The site on this DUF1048 domain-containing protein from Streptomycetaceae poses a problem of mixed chemistry. Its largely helical surface sets aromatic and aliphatic side chains among lysines and arginines, so a binder has to cover greasy patches without stranding the charges beside them.

Target sequence: MSIQDIIEGKKQWRAHVARIKVLPPDYQIVYKEMQRYLFKVGPISLSDGSLLPGIVDFFEEGVAAGKGVLELIGTDVAAFCDDLVKDSPTYADVYQASISAEPGANEK

The starting minibinder, 67 residues long: SRSLLEALKEHADRFEQARLSPEQERSFLGFLRNAIYMFGEDGEDPEENAEVAALALEILRRMESSQ

The predicted pose of the binder on its target:
């Protein structure tokens, strides 16, 4: 990872945060809960740079439609996230595959 | 119930014990970078966020020094 990559990532992150900060408060609360949940799940798609901005795109559409956030995504935030990333392997899946291919890899 | 810090430790422990391909390693570096951004600059829960961002940065530095 280069210093240039870190600088570009920081600029993109700040722009992303700015989009969130102008959302209604209920959307901001749920976004934060979704971000925390997705971090814990660890889907590989989280690192490719399109997952979190895609959520904000969808939220902006909900705001434009005059919907509350739970009207948009339902009351089970974790279930919405699970469906969102259902086709992405997680880092736990990658680890499990690696130890299945390397019999000595789970050694202490 | 599981904290963000515990989740990051679990992800990192699994990564360090596995022999990952260069592509999988690059993906995990991206995950660590995202953690630093998510929790280090603009987080609203500074106590937990500071610990998560610090651990992510430490792991990232360790991985980069091994290249």
């Amino acid at each position: 990872m280069s210093i240039q990559d870190i600088i570009e990532g920081k600029k993109q992150w700040r722009a992303h945060v700015a989009r969130i900060k102008v959302l209604p408060p209920d959307y901001q609360i749920v976004y934060k809960e979704m971000q925390r949940y997705l971090f814990k799940v660890g889907p590989i798609s989280l690192s490719d740079g399109s997952l979190l901005p895609g959520i904000v795109d969808f939220f902006e559409e909900g705001v434009a439609a005059g919907k509350g956030v739970l009207e948009l995504i339902g009351t089970d935030v974790a279930a919405f996230c699970d469906d969102l990333v259902k086709d992405s392997p997680t880092y736990a899946d990658v680890y499990q595959a690696s130890i299945s291919a390397e019999p000595g890899a789970n050694e202490k | 119930s599981r904290s963000l810090l515990e989740a990051l430790k679990e992800h990192a422990d699994r990564f360090e014990q596995a022999r990952l391909s260069p592509e999988q390693e690059r993906s995990f570096l991206g995950f660590l970078r995202n953690a630093i951004y998510m929790f280090g600059e603009d987080g609203e829960d500074p106590e937990e966020n500071a610990e998560v961002a610090a651990l992510a940065l430490e792991i990232l530095r360790r991985m980069e020094s091994s290249q």

All structures here were predicted, and every change in binding came from a computer's assessment of them, with nothing measured. Each mutant was built on the best design so far, called the parent.

## Mutant 1: R14F

Binder Arg14, in helix 1, lay against target Ala92 and Tyr95. In the prediction, variant R14F behaved as an improved binder and became the parent. The phenylalanine kept both neighbours and also reached target Tyr91, suggesting that this aromatic patch suited a ring better than a flexible, charged chain.

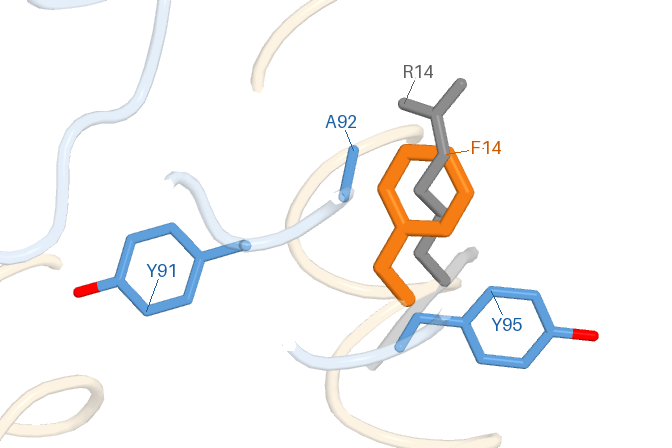
R14F beside target Tyr91, Ala92 and Tyr95, with the old side chain in gray, the new one in orange and target residues in blue. Dashes in these pictures mark polar contacts in a single prediction; a bond that most other predictions lack is treated as absent in the text.

## Mutant 2: L8Y+R19F

Binder Leu8, in helix 1, rested on target Phe39, while Arg19 in the following loop grazed target Ser98. Adding L8Y+R19F was expected to make binding much weaker. The mutant could not be placed reliably on the target, leaving no contacts to show which mutation was responsible.

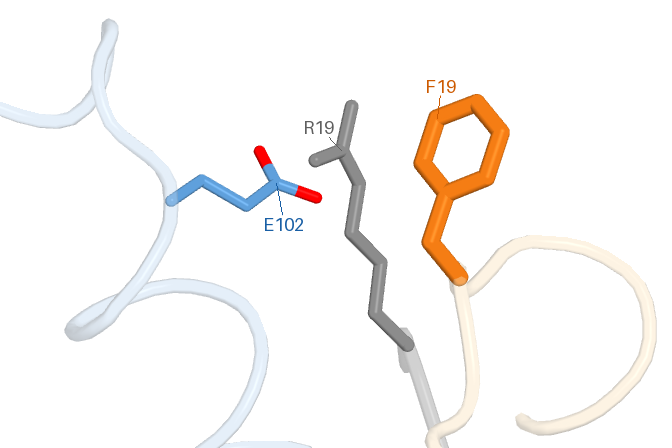
R19F shown with target Glu102.

## Mutant 3: A18R+E64R

Two changes were made to the binder, at loop residue Ala18, which touched target Tyr95, and at Glu64 in helix 3, which touched target Met1 and hydrogen-bonded to its backbone. The computed outcome was a decline. Arg64 preserved the old contacts, whereas Arg18 traded Tyr95 for a hydrogen bond to target Ser98. Binder Gln17 also stopped packing against Tyr95, so uncovering that ring may have been the cost.

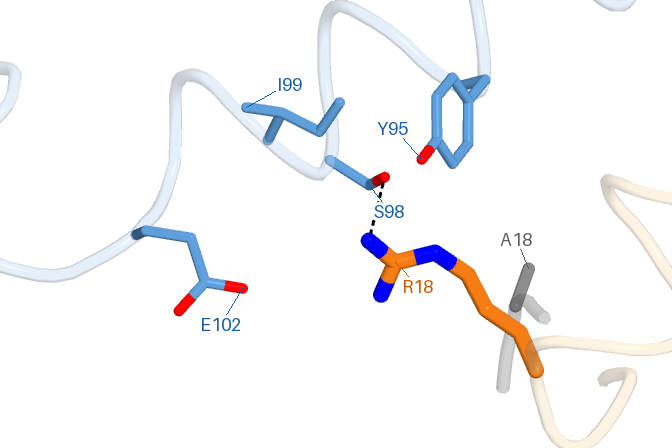
A18R with target Tyr95, Ser98, Ile99 and Glu102, the old binder overlaid on the new pose.

## Mutant 4: E41Y+E64D

Binder loop residue Glu41 leaned on target Lys10 and formed a salt bridge with target Arg14, while binder Glu64 met target Met1. Variant E41Y+E64D was modelled as a compromised binder. Tyr41 hydrogen-bonded to Lys10 but could not replace the salt bridge, and Asp64 found no lasting partner. Either loss could have mattered.

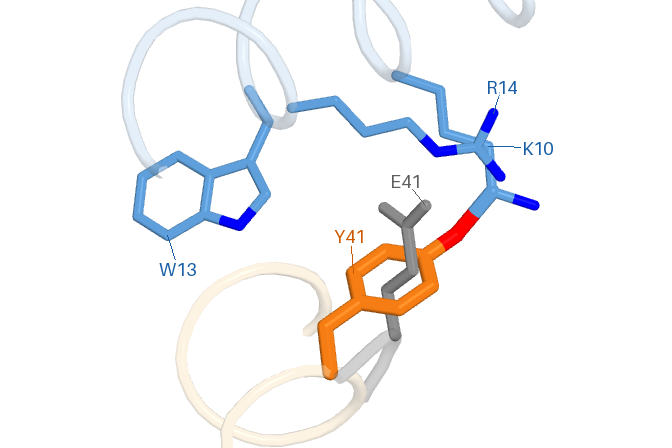
E41Y beside target Lys10, Trp13 and Arg14.

## Mutant 5: E41D+E64D

The same binder glutamates, one facing target Lys10 and Arg14 and the other target Met1, were both shortened to aspartate. Adding E41D+E64D was predicted to make little difference, and the parent stayed. Asp41 formed a salt bridge with Lys10, while Asp64 only brushed the target's N terminus. Since this mutant differed from the previous one only at position 41, an acid apparently suited that basic patch better than tyrosine did.

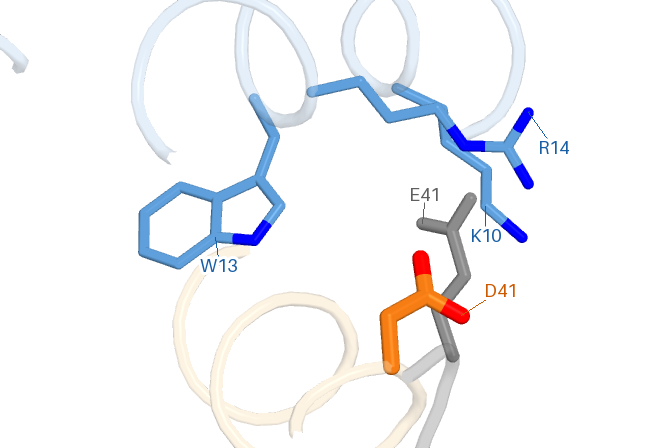
E41D beside target Lys10, Trp13 and Arg14.

## Mutant 6: S27P

Proline replaced binder Ser27, a helix 2 residue that hydrogen-bonded to target Ser47 and Tyr91. The predicted result was a decline in binding. Backbone hydrogen bonds to both residues were present in the mutant, but those from the side chain were gone. The missing hydroxyl probably mattered, and proline may also have strained the helix.

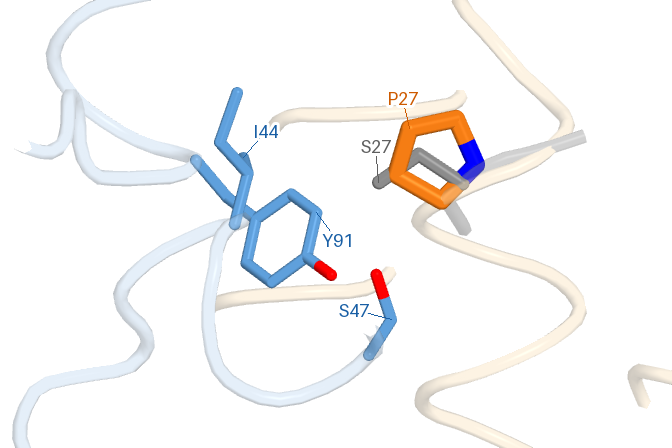
S27P among target Ile44, Ser47 and Tyr91.

## Mutant 7: S1Y+F31M

Binder Ser1 scarcely reached target Lys40, whereas Phe31 in helix 2 nestled among target Phe39, Gly42, Leu46 and Tyr91. Variant S1Y+F31M behaved as a poorer binder in the calculation. Tyr1 made no consistent contact, and Met31 lost touch with Gly42 and Leu46. A slender chain may have filled this space less well than a ring, though F31M was never tested alone.

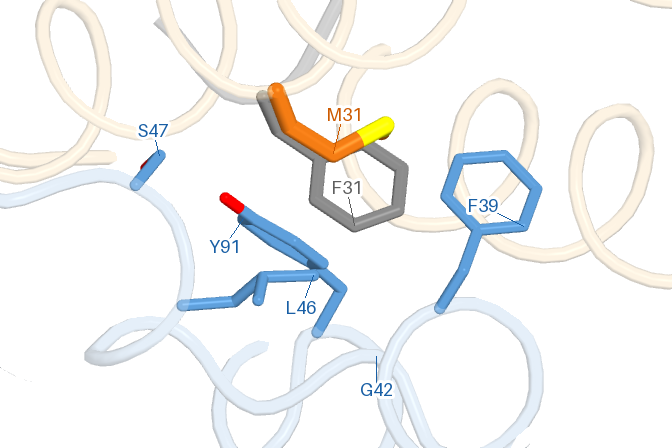
F31M among target Phe39, Gly42, Leu46, Ser47 and Tyr91.

## Mutant 8: A7Q+N49W

Binder Ala7, in helix 1, sat against target Lys40, and Asn49 in helix 3 skimmed target Arg36. Adding A7Q+N49W was expected to weaken binding greatly. No trustworthy arrangement of the complex emerged. Both mutations added bulk, so crowding was plausible, but there were no contacts to confirm it.

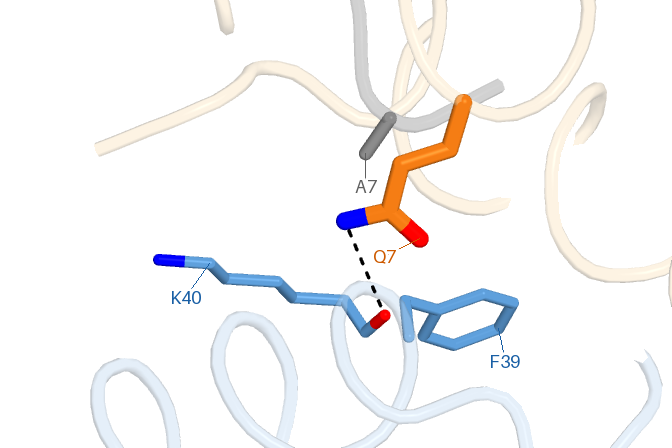
A7Q shown with target Phe39 and Lys40.

## Mutant 9: F31Y+N34M

Both changes fell in binder helix 2, where Phe31 touched target Phe39, Gly42, Leu46 and Tyr91, and Asn34 hydrogen-bonded to the backbone of target Leu46. The computed outcome was an improvement, and both mutations were carried forward.

Tyr31 kept most of the ring's packing and added a hydrogen bond to the backbone of target Phe39. Met34 exchanged a hydrogen bond for packing against target Leu46, Ser47 and Leu52. The gain could have come from the new hydroxyl, the wider nonpolar coverage or both.

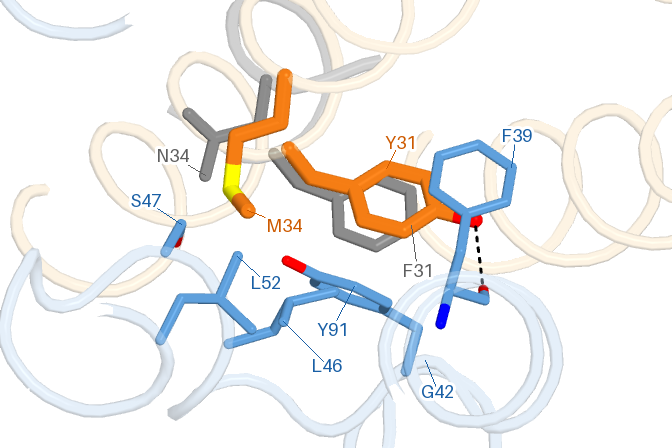
F31Y+N34M with target Phe39, Gly42, Leu46, Ser47, Leu52 and Tyr91.

## Mutant 10: A18G+E44D

In the binder's loops, Ala18 touched target Tyr95 and Glu44 formed a salt bridge with target Lys32. Variant A18G+E44D was predicted to be roughly equivalent to the parent and was not kept. Both shorter residues made only glancing contacts, while binder Arg19 gained a salt bridge to target Glu102. Perhaps the old contacts were worth little, or the new pairing compensated.

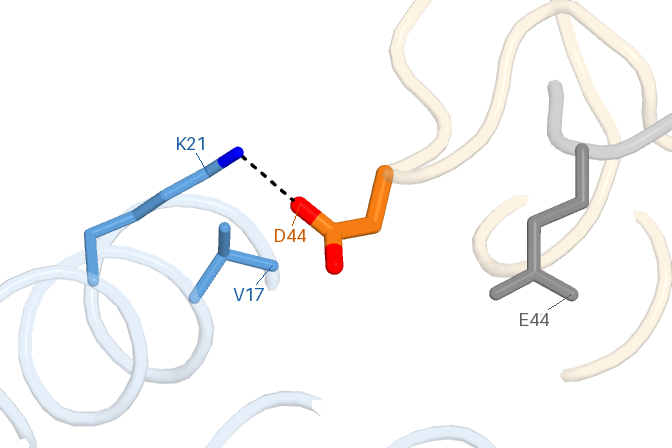
E44D with target Val17 and Lys21, the old binder overlaid on the new pose.

## Mutant 11: L4E+E41R

Binder Leu4, in helix 1, lay across target Arg36, Phe39 and Lys40, and binder Glu41 now paired with both Lys10 and Arg14 of the target. Adding L4E+E41R made predicted binding weaker. Glu4 gained a salt bridge to Arg36, but Arg41 had no stable contact. Pointing a positive charge at a basic patch was a likely liability, though losing the leucine may also have hurt.

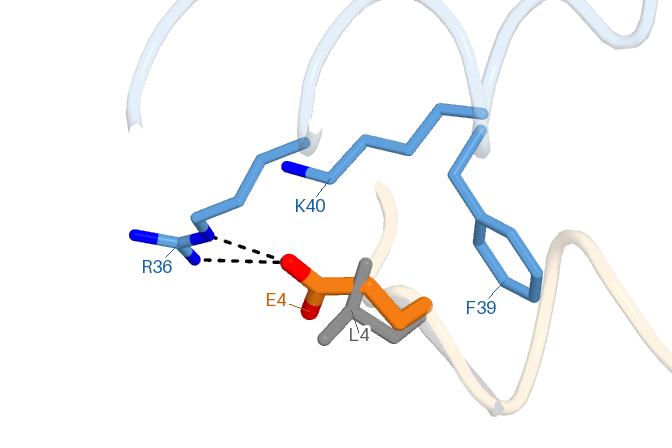
L4E beside target Arg36, Phe39 and Lys40.

## Mutant 12: L8M

Methionine took the place of binder Leu8, which rested on target Phe39. The modelled outcome was a decline. Met8 did not hold on to the ring, suggesting that leucine's branched shape mattered here as well as its greasiness.

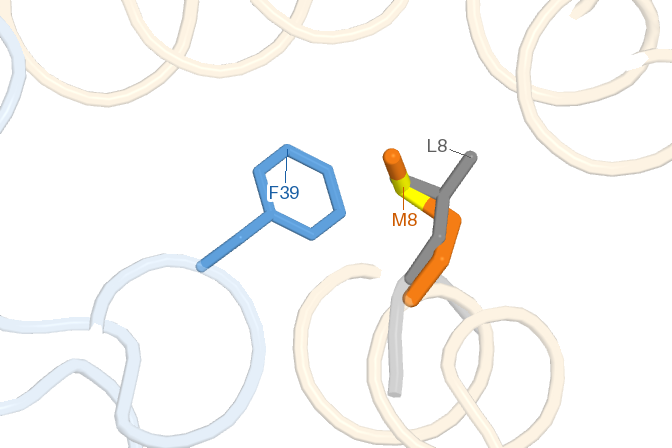
L8M shown with target Phe39.

## Mutant 13: S3H+Q17E

Near the binder's N terminus, Ser3 grazed target Lys40, while Gln17 in helix 1 both touched and hydrogen-bonded to target Tyr95. Variant S3H+Q17E was predicted to be a severely compromised binder. His3 had no regular partner, Glu17 kept the packing without the hydrogen bond, and binder Arg2 lost a backbone hydrogen bond to target Lys40. These losses may have added up, but the blame could not be assigned to one mutation.

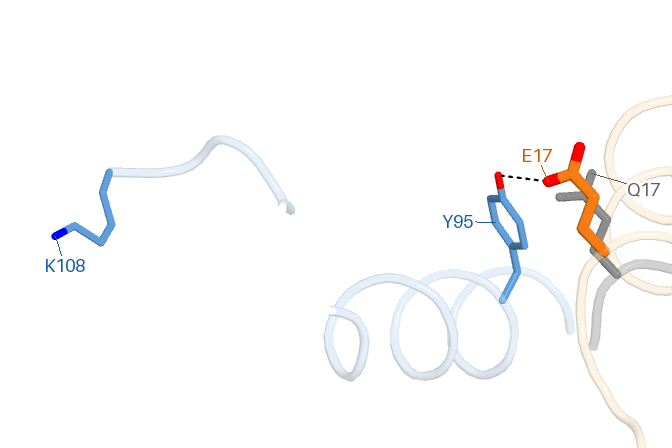
Q17E shown with target Tyr95 and Lys108.

## Mutant 14: F28L

Binder Phe28, in helix 2, pressed against target Tyr91. Adding F28L was expected to make binding far weaker. Leucine hardly reached the tyrosine, and binder His11 and Leu20 lost contacts too. The larger ring probably both covered Tyr91 and braced the surrounding interface.

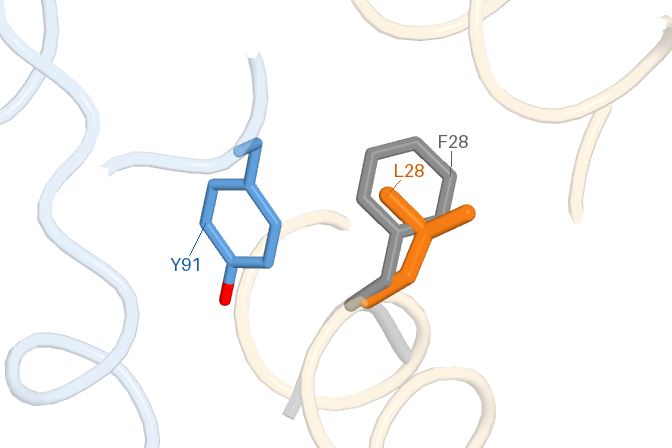
F28L beside target Tyr91.

## Mutant 15: E64Q

This change removed the charge from binder Glu64, which lay against target Met1. The computed outcome was essentially no change, so the parent was retained. Gln64 kept the packing and hydrogen-bonded to the Met1 backbone, which suggested that a negative charge was dispensable here.

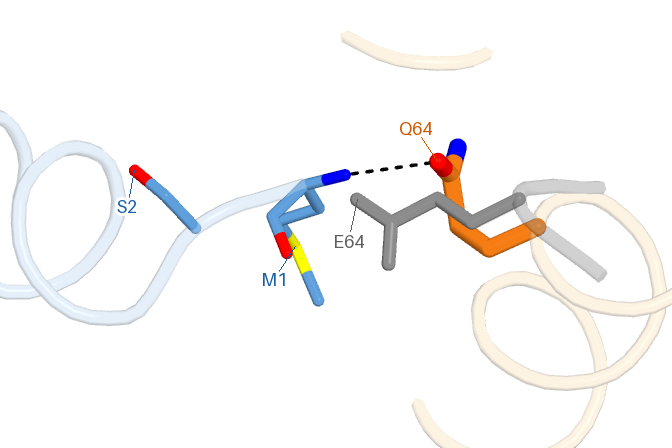
E64Q beside target Met1 and Ser2.

## Mutant 16: A7Y+Y31F

Binder Ala7 touched target Lys40, while binder Tyr31 sat among target Phe39, Leu46 and Tyr91 and hydrogen-bonded to the Phe39 backbone. Variant A7Y+Y31F behaved as a far poorer binder in the prediction, with no dependable placement on the target. Y31F removed a hydroxyl, but earlier parents had docked with phenylalanine there, making bulk at position 7 the stronger, though unproven, suspect.

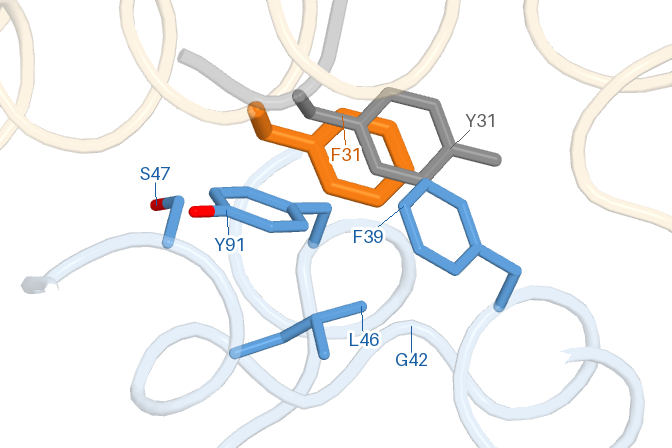
Y31F with target Phe39, Gly42, Leu46, Ser47 and Tyr91.

## Mutant 17: L20F+E64L

Binder loop residue Leu20 touched target Val94, and binder Glu64 touched target Met1. Adding L20F+E64L was predicted to make binding much tighter, and this mutant became the parent. Phe20 reached target Tyr91 as well as Val94, Leu64 stayed on Met1, and binder Arg19 gained a backbone hydrogen bond to target Ser98. Another ring around Tyr91 and a nonpolar partner for Met1 could each have helped, but their effects were not separated.

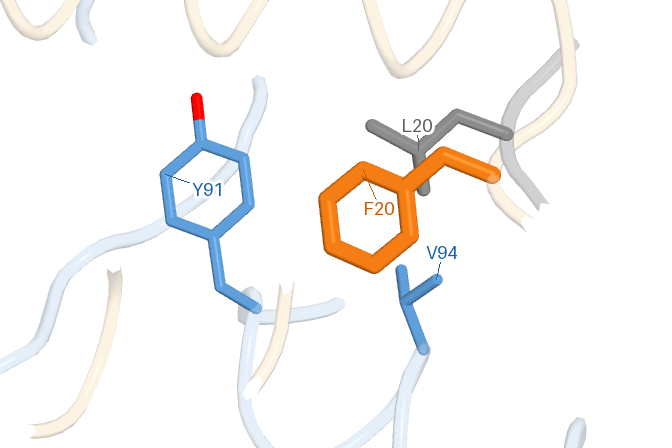
L20F beside target Tyr91 and Val94.

## Mutant 18: A7W

Tryptophan replaced binder Ala7, the small residue against target Lys40. The computed outcome was a steep decline. Trp7 made no persistent contact, and binder Arg2, Leu4 and Leu8 all lost interactions. With no second mutation involved, this was the clearest sign that a large side chain here might pry the start of helix 1 off the target.

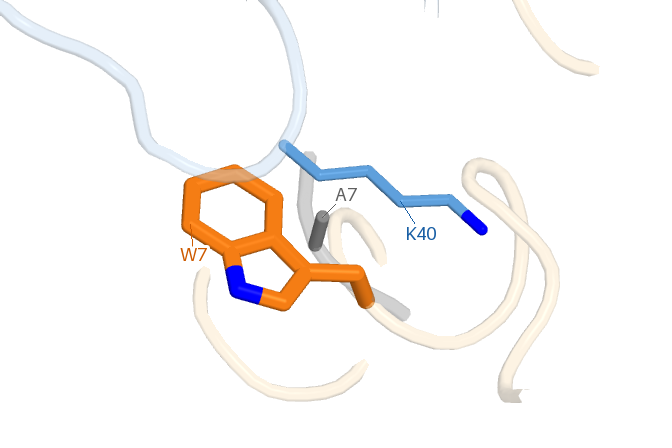
A7W shown with target Lys40.

## The resulting design

The best design was mutant 17, carrying R14F+L20F+F31Y+N34M+E64L. Its interface was modelled with confidence, and its predicted binding was far better than that of the starting design.

Final sequence: SRSLLEALKEHADFFEQARFSPEQERSFLGYLRMAIYMFGEDGEDPEENAEVAALALEILRRMLSSQ

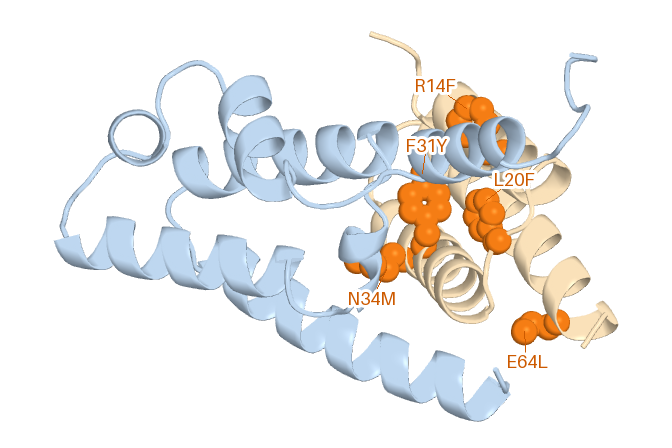
The whole final complex, with the target in pale blue, the binder in pale orange and side chains that differ from the start as orange spheres.

## What the predictions favored

Around target Tyr91, the predictions favored aromatic rings at binder positions 14, 20, 28 and 31. Single mutations supported Phe14 and Phe28 directly. Tyr31 arrived together with Met34, which covered target Leu46 and Leu52, and Phe20 arrived with Leu64, which faced target Met1, so those choices were supported only as pairs.

Against target Phe39 and Lys40, the preferred binder kept a small alanine at 7, a branched leucine at 8 and, less certainly, leucine at 4. Polar residues were favored where they had matching partners: serine at binder position 27 for target Ser47 and Tyr91, and an acid at 41 for target Lys10 and Arg14.

On the binder, the predictions argued against bulk at position 7, methionine at 8, proline at 27, trimming the ring at 28 to leucine, and probably a neutral or positive side chain at 41.